# Reading a minibinder's interface with a bacterial glyoxalase

The surface this binder covers on a bacterial glyoxalase is a stretch of beta sheet, rimmed by loops and flanked by a helix. It mixes aromatic rings and methionines with charged side chains. The binder, 63 residues in three helices, lays its second helix across it.

Target sequence: MIKKVAFFSHRSKDVEQDKRFYGELLGLKLAMNHEDKWIEFDTPEGKTIAIETFSPEGTPPTLALETDDIEAEVARLKSEGVEFRGEIMDNKVCKMAFAIDPSGNTVMLHQIEPARLAQMEAAKEAQS

Starting binder: MSPYQKAAELVMEVVEEFFDENGLGDDQYDRVESIYRMAEIMMQNAFVNGIKPTKDYIKEVLQ

The two are predicted to dock like this:
């Protein structure tokens, strides 16, 4: 089942203008800046909106949706005729699949690896 | 192993080296998770946008 939005990201043409737009004009909290290549803003509900500068020109926004069973979801969507680009990727920290919506947009289906989820929960409990 | 799976493994290899070289661990959870999201976009670029990932490319993105 789709559980939540995992994150959004947008390619930036001008990182300084976009930092002003998201941080000052929209008033979102700057949560992370990795060398102006990947910058995260948090909504008040804790959703991650990122901008990034390393993707090729023209790269469309990314919508990442979290599922609790990516194999079942991909199989079900394929049986309904949904197009996918490639196979489920397994990178040890998550599994991903790339569905194509009826308008031709890519949607990332994302499932966090259970060990990574356990680390996230342990790290939150170890806050000092 | 598919070319997409090989790309994901290469991205993660370089990310893990980056974590080791910069001492990133449990006490920097927010940054580690942010780097993982960055890595996932690099994987998507290889998969959907046809960017062949090389070790040098991935290192340049991560610095």

All structures and binding effects here are computed, and only experiments could confirm them. Each step edits the reference, the best design so far, and is compared with it.

## Tyr29 to Phe, Met42 to Tyr

What happens if the binder loses a hydroxyl in one place and gains a phenol in another? In its second helix, Tyr29 rests on the target's Met120, Ala123 and Lys124, and Met42 lies against the target's Phe54.

Predicted affinity falls. Phe29 still meets the target's helix, but Tyr42 only grazes Phe54. A rigid ring may fit there less well than methionine, though the edits cannot be separated.

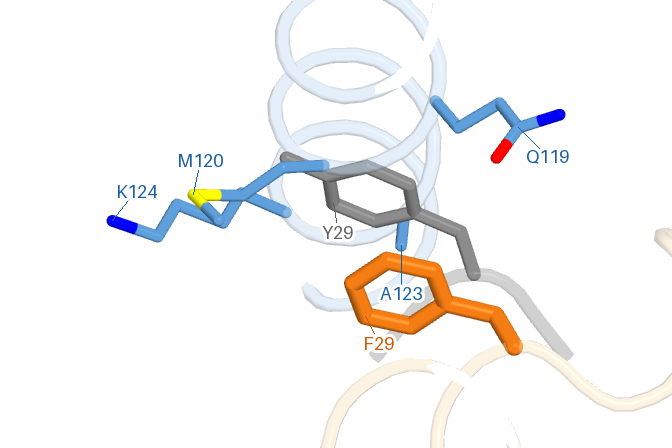
Tyr29 to Phe beside target Gln119, Met120, Ala123 and Lys124, with the old side chain gray, the new one orange and target residues blue. These views use one predicted model apiece and draw its polar contacts as dashes; the text follows the consensus of the predictions, so the two can differ.

## Asp26 to Glu, Arg31 to Gln

Do a longer acid and one less positive charge matter? The binder's loop residue Asp26 brushes the target's Gln119, while Arg31, in the second helix, leans on the target's Met32.

Predicted affinity holds steady. Glu26 hydrogen-bonds to Gln119 and Gln31 still meets Met32, a contact that presumably needs no charge.

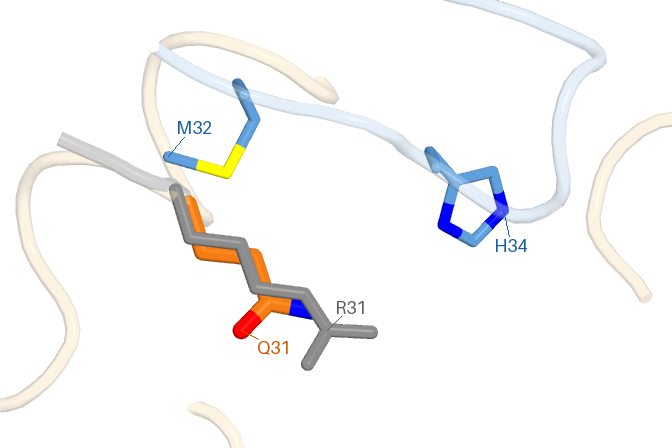
Arg31 to Gln, with target Met32 and His34.

## Tyr29 to Pro, Met38 to Ile

Can the second helix accept two stiffer residues? Tyr29 covers the target's helix, and the binder's Met38 sits among target His34, Trp38 and Phe54.

There is little change in predicted affinity. Ile38 keeps those aromatic neighbors, while Pro29 touches only Ala123, suggesting that the tyrosine's broad contact is dispensable.

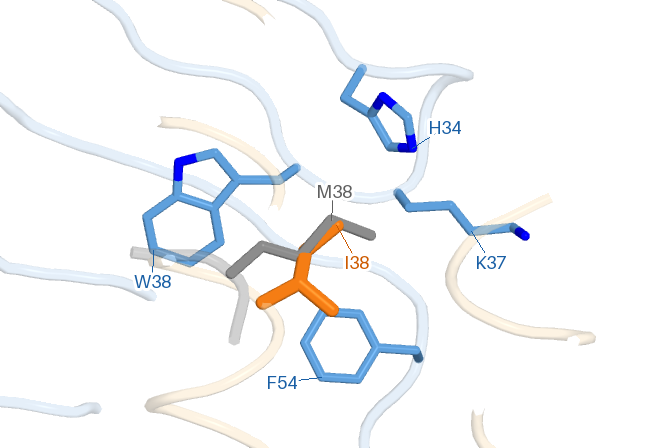
Met38 to Ile among target His34, Lys37, Trp38 and Phe54.

## Asp26 to Ser, Glu60 to Thr

What does removing two acids do? Binder Asp26 skims the target's Gln119, and Glu60, in the third helix, makes a backbone hydrogen bond to the target's Lys37.

Predicted affinity stays level. Ser26 just reaches Ala123, and Thr60 keeps the hydrogen bond, probably because a main-chain interaction asks little of the side chain.

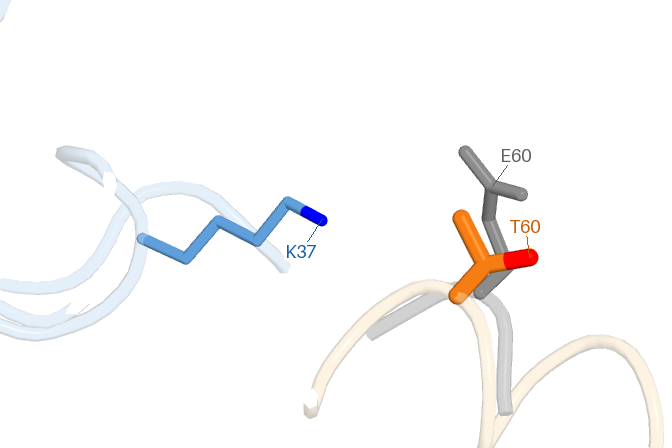
Glu60 to Thr beside target Lys37.

## Glu40 to Trp

Can a large ring replace a well-connected acid? The binder's Glu40, midway along the second helix, touches target Cys94 and Met96, hydrogen-bonds to His110 and forms a salt bridge with Arg116.

The swap leaves predicted affinity about where it was. Trp40 gives up the polar bonds and lies against Met96 and Met108, so hydrophobic contact may make up the loss.

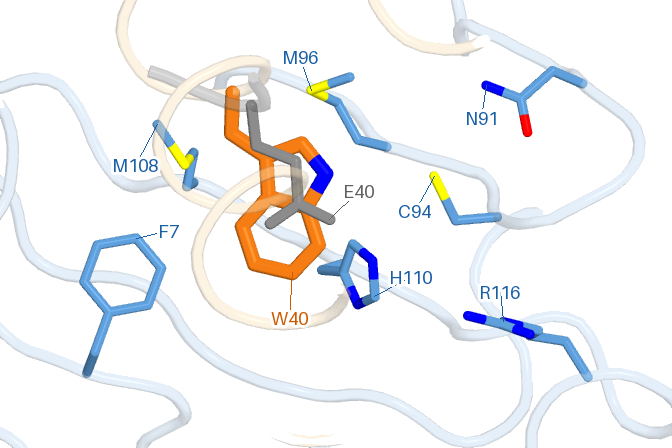
Glu40 to Trp amid target Cys94, Met96, Met108, His110 and Arg116.

## Arg37 to Trp, Met43 to Lys

What if the second helix's positive charge moves along it? Binder Arg37 lies against target Phe7 and Trp38 and forms a salt bridge with the target's Glu40. Binder Met43 nestles by target Met89, Asn91 and Met96.

Predicted affinity falls sharply, and the complex cannot be modelled reliably. Losing the salt bridge could be responsible, as could forcing a charge among methionines.

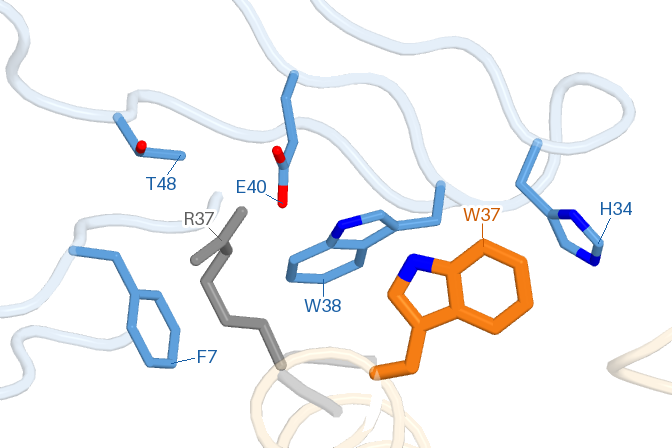
Arg37 to Trp, laid onto the earlier design's pose, with target Phe7, Trp38 and Glu40.

## Ser2 to His, Ile35 to Thr

How much do lightly engaged positions count? Ser2, at the binder's amino terminus, has no lasting target contact, and Ile35, in the second helix, grazes the target's His34.

Predicted affinity hardly moves. Neither new residue holds a steady contact, so there was probably little to lose.

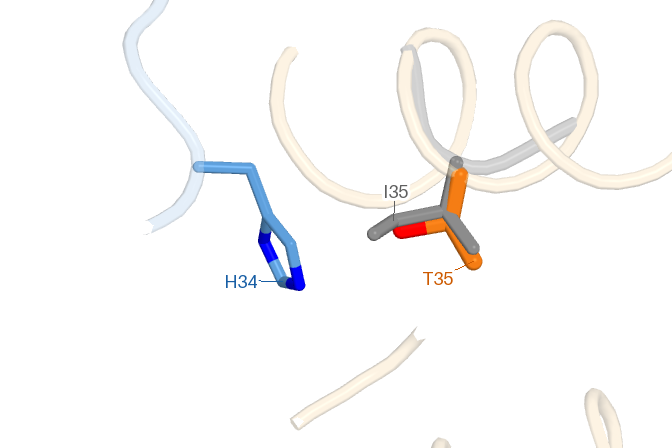
Ile35 to Thr near target His34.

## Met38 to Ile

What does this edit do alone? The binder's flexible Met38 lies among the rings of target His34, Trp38 and Phe54.

Again predicted affinity is essentially unchanged. Ile38 meets the same rings, which suggests that either hydrophobic shape serves. Binder Ser34 loses its hydrogen bonds to target Trp38 and Glu40 at no evident net cost.

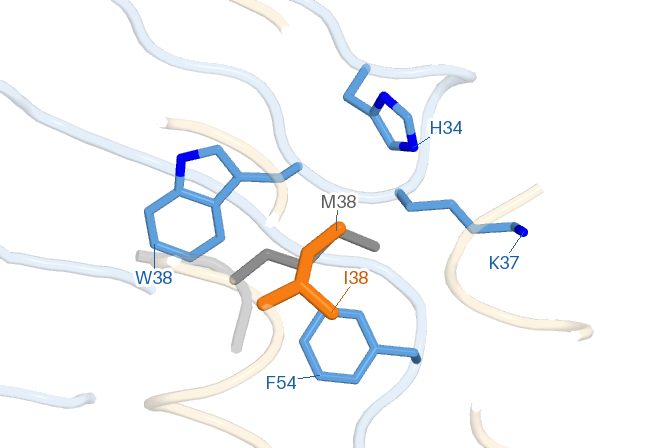
Met38 to Ile, with target His34, Lys37, Trp38 and Phe54.

## Glu40 to Thr, Val61 to Phe

How does shrinking one residue while enlarging another play out? Binder Glu40 bonds to target His110 and Arg116, and Val61, in the third helix, touches the target's Phe54.

This time predicted affinity falls. Thr40 meets Met96 and Met108 without the polar bonds, and Phe61 reaches Lys37 as well as Phe54. Threonine may lack the bulk to compensate as tryptophan seemed to, or the new ring may crowd its neighbors.

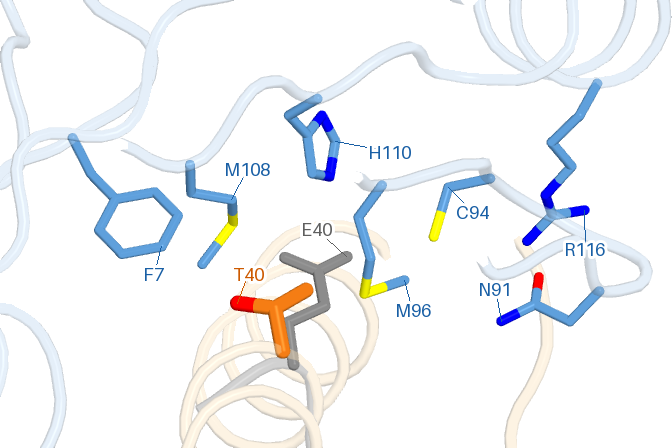
Glu40 to Thr amid target Cys94, Met96, Met108, His110 and Arg116.

## Tyr29 to Leu

Does binder position 29 need a ring? Its tyrosine spans target Met120, Ala123 and Lys124.

Predicted affinity remains much the same. Leu29 merely brushes Arg116 and Gln119, so this position appears to contribute little.

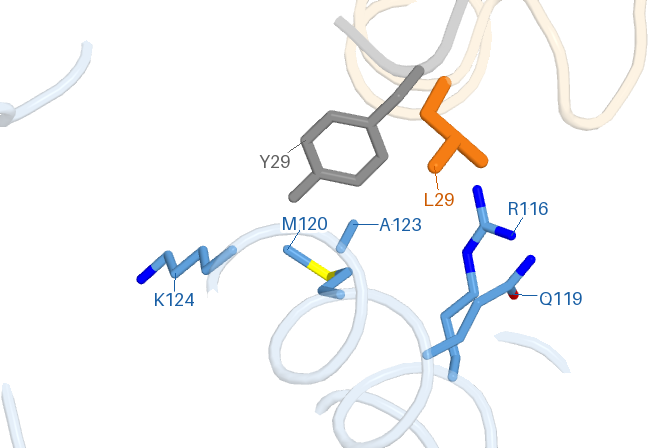
Tyr29 to Leu along target Arg116, Gln119, Met120, Ala123 and Lys124.

## Arg37 to His

Can histidine stand in for arginine? Binder Arg37 touches target Phe7 and Trp38 while pairing with the target's Glu40.

Predicted affinity falls. His37 keeps the aromatic contacts but loses the salt bridge. This edit stands alone, and its likely lesson is that the site wants a long, positively charged side chain, which tryptophan also fails to supply.

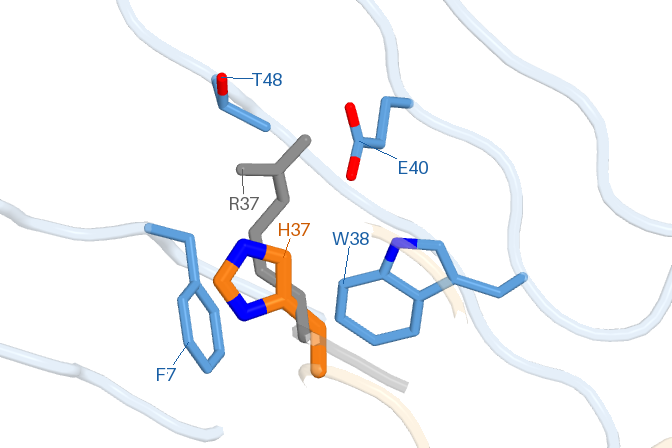
Arg37 to His, with target Phe7, Trp38, Glu40 and Thr48.

## Met43 to Ile, Leu62 to His

What follows from editing two helices at once? Binder Met43 meets target Met89, Asn91 and Met96, and Leu62, ending the third helix, makes a backbone hydrogen bond to the target's His34.

The result is a fall in predicted affinity. Ile43 keeps both methionines but loses Asn91, while His62 has no stable contact. The loosened helix end is a plausible cause, though neither edit is isolated.

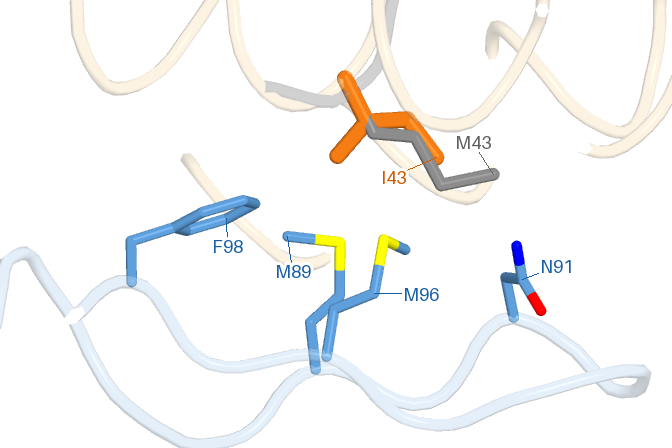
Met43 to Ile, with target Met89, Asn91, Met96 and Phe98.

## Asp30 to Leu

What if an acid early in the second helix turns hydrophobic? Binder Asp30 makes only glancing contact with the target's Met32.

Predicted affinity rises, and this design becomes the reference. Leu30 lies against the target's Gln127, and binder Tyr29 gains a hydrogen bond to the backbone of target Arg116. The benefit may come from these contacts, or from removing a negative charge near the target's Glu40 and Asp42.

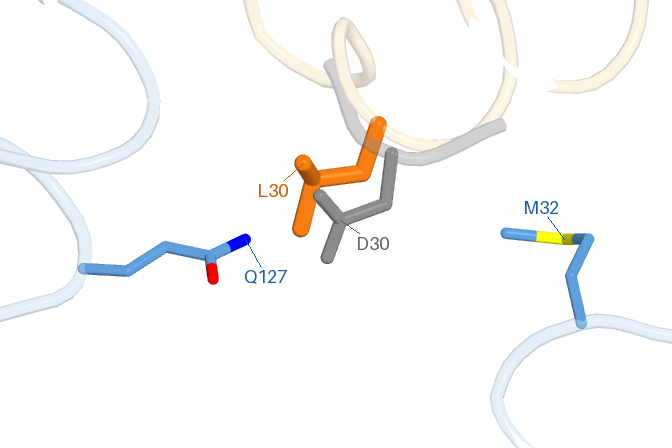
Asp30 to Leu, with target Met32 and Gln127.

## Ile35 to Phe, Met42 to Gln

With Leu30 carried forward, can the second helix take an added ring and an amide? Binder Ile35 skims the target's His34, and Met42 rests on its Phe54.

Predicted affinity falls steeply, leaving no trustworthy model of the complex. Since position 35 accepted threonine, bulk there could be the trouble. Alternatively, polar glutamine may be a poor partner for Phe54.

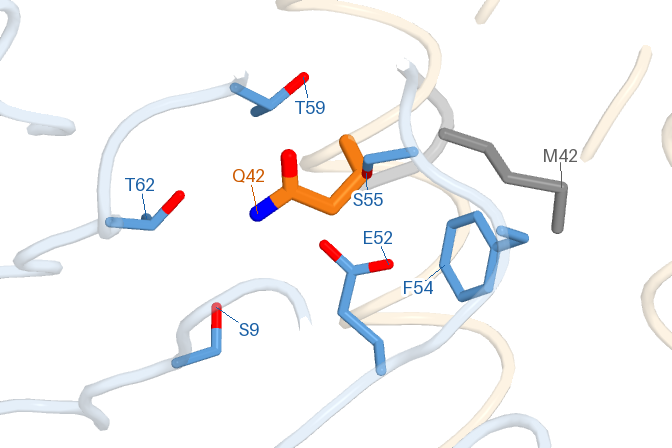
Met42 to Gln, laid onto the earlier design's pose, with target Glu52, Phe54, Ser55 and Thr62.

## Met43 to Ile, Phe47 to Val

How do smaller, branched residues fare late in the second helix? Binder Met43 contacts target Met89, Asn91 and Met96, and Phe47 covers Met89 and Phe98.

Predicted affinity rises, and both edits join the reference. Ile43 touches Met96, and Val47 meets Arg85, Met89 and Phe98. Farther off, binder Arg31 gains hydrogen bonds to target His34 and the backbone of Asn33. Compact side chains may let the helix settle better, but Ile43 also appeared in a losing pair, and neither edit can claim the credit alone.

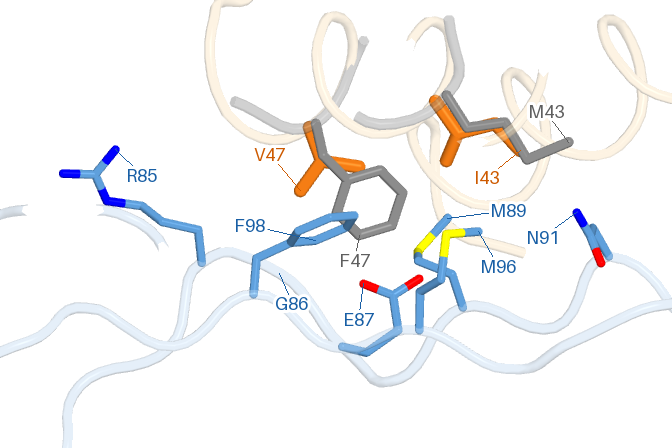
Phe47 to Val and Met43 to Ile, with target Arg85, Met89, Met96 and Phe98.

## Tyr57 to His, Leu62 to Ala

Can the third helix be trimmed? Binder Tyr57 hydrogen-bonds to the backbone of target Phe54, and Leu62 bonds through its main chain to target His34.

Down goes predicted affinity. His57 touches Phe54 without the hydrogen bond, Ala62 keeps its backbone bond, and binder Arg31 loses its new ones. Both pairs that replace Leu62 fare worse, hinting that its side chain helps seat this helix, though Tyr57 may matter too.

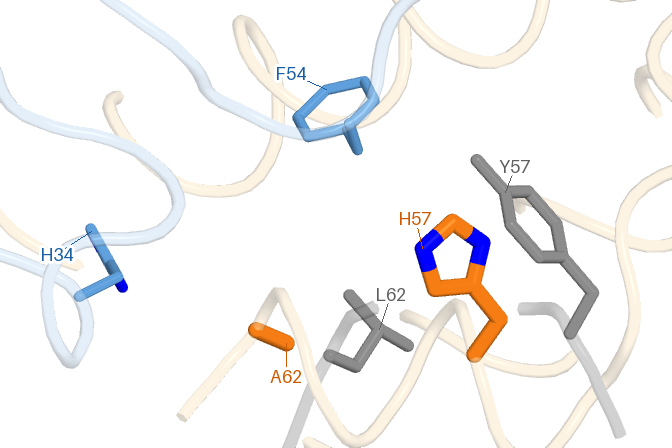
Leu62 to Ala and Tyr57 to His, with target His34 and Phe54.

## Tyr29 to Pro

How does proline fare alone in the current reference? Binder Tyr29 now lies along target Gln119, Met120 and Ala123.

Predicted affinity shows no clear shift. Pro29 touches only Gln119, and is probably tolerated because it sits at the start of the helix, where its missing backbone NH matters least.

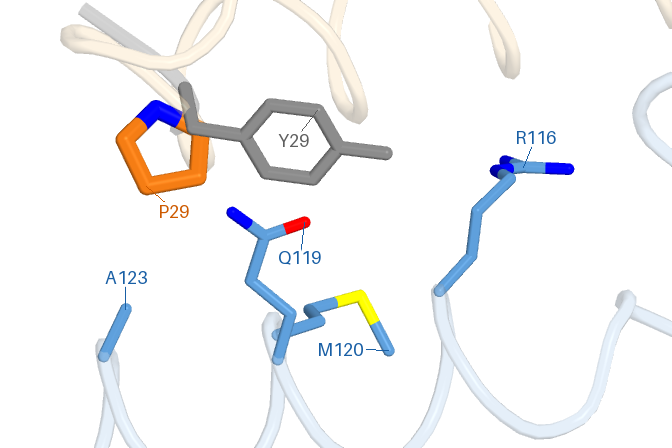
Tyr29 to Pro beside target Arg116, Gln119, Met120 and Ala123.

## Leu30 to Arg

Must binder position 30 be hydrophobic? Leu30 rests on target Ala123 and Gln127.

Predicted affinity is about equal, so leucine stays. Arg30 turns toward the target's Met32 and forms salt bridges with its Glu40 and Asp42. Leucine and arginine perform alike through different contacts, suggesting that shedding aspartate's charge is part of the earlier gain.

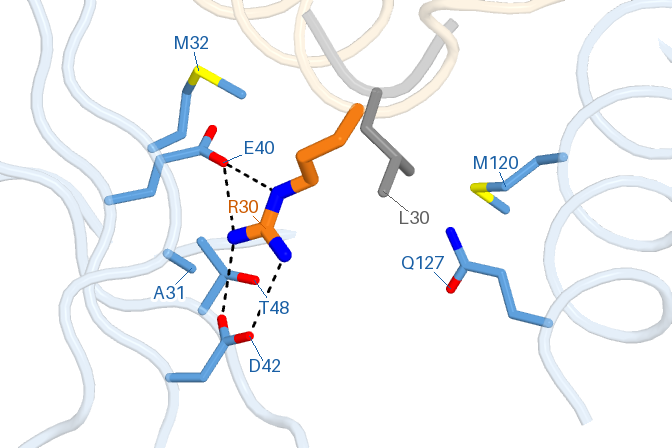
Leu30 to Arg, with target Met32, Glu40, Asp42 and Gln127.

## What this target wants

The best design overall carries Asp30 to Leu, Met43 to Ile and Phe47 to Val. Its interface is modelled with confidence, and its predicted affinity exceeds the starting binder's.

Final binder: MSPYQKAAELVMEVVEEFFDENGLGDDQYLRVESIYRMAEIMIQNAVVNGIKPTKDYIKEVLQ

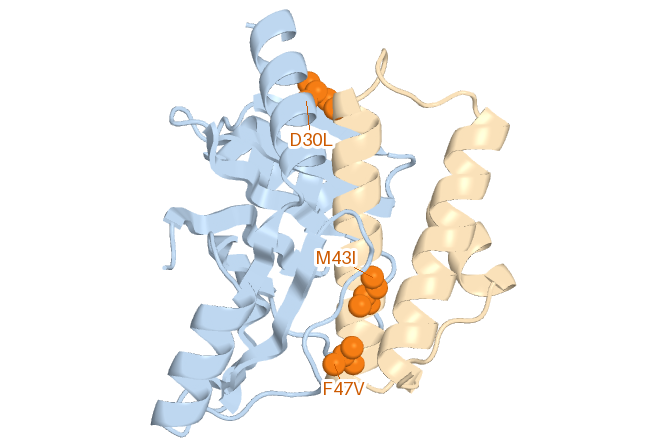
The final complex, with the target pale blue, the binder pale orange and side chains that differ from the start as orange spheres.

The predictions favor an interface carried by the binder's second helix. The clearest need is arginine at 37, reaching past target Phe7 and Trp38 to its Glu40. They favor leucine or arginine over aspartate at binder position 30, methionine or isoleucine at 38, glutamate or tryptophan at 40, and the compact hydrophobic pair Ile43 and Val47 against target Met89, Met96 and Phe98. Binder Ile41 and Gln44 also lie on the sheet but are untested, while positions 26, 29 and 60 appear permissive.

Evidence from paired edits is less certain, but it favors keeping binder Met42 against target Phe54, along with Tyr57, Val61 and Leu62 in the third helix. The predictions argue against losing the charge at 37 and, more tentatively, against a bulky ring at 35, a small polar residue at 40, glutamine or tyrosine at 42, and lysine at 43.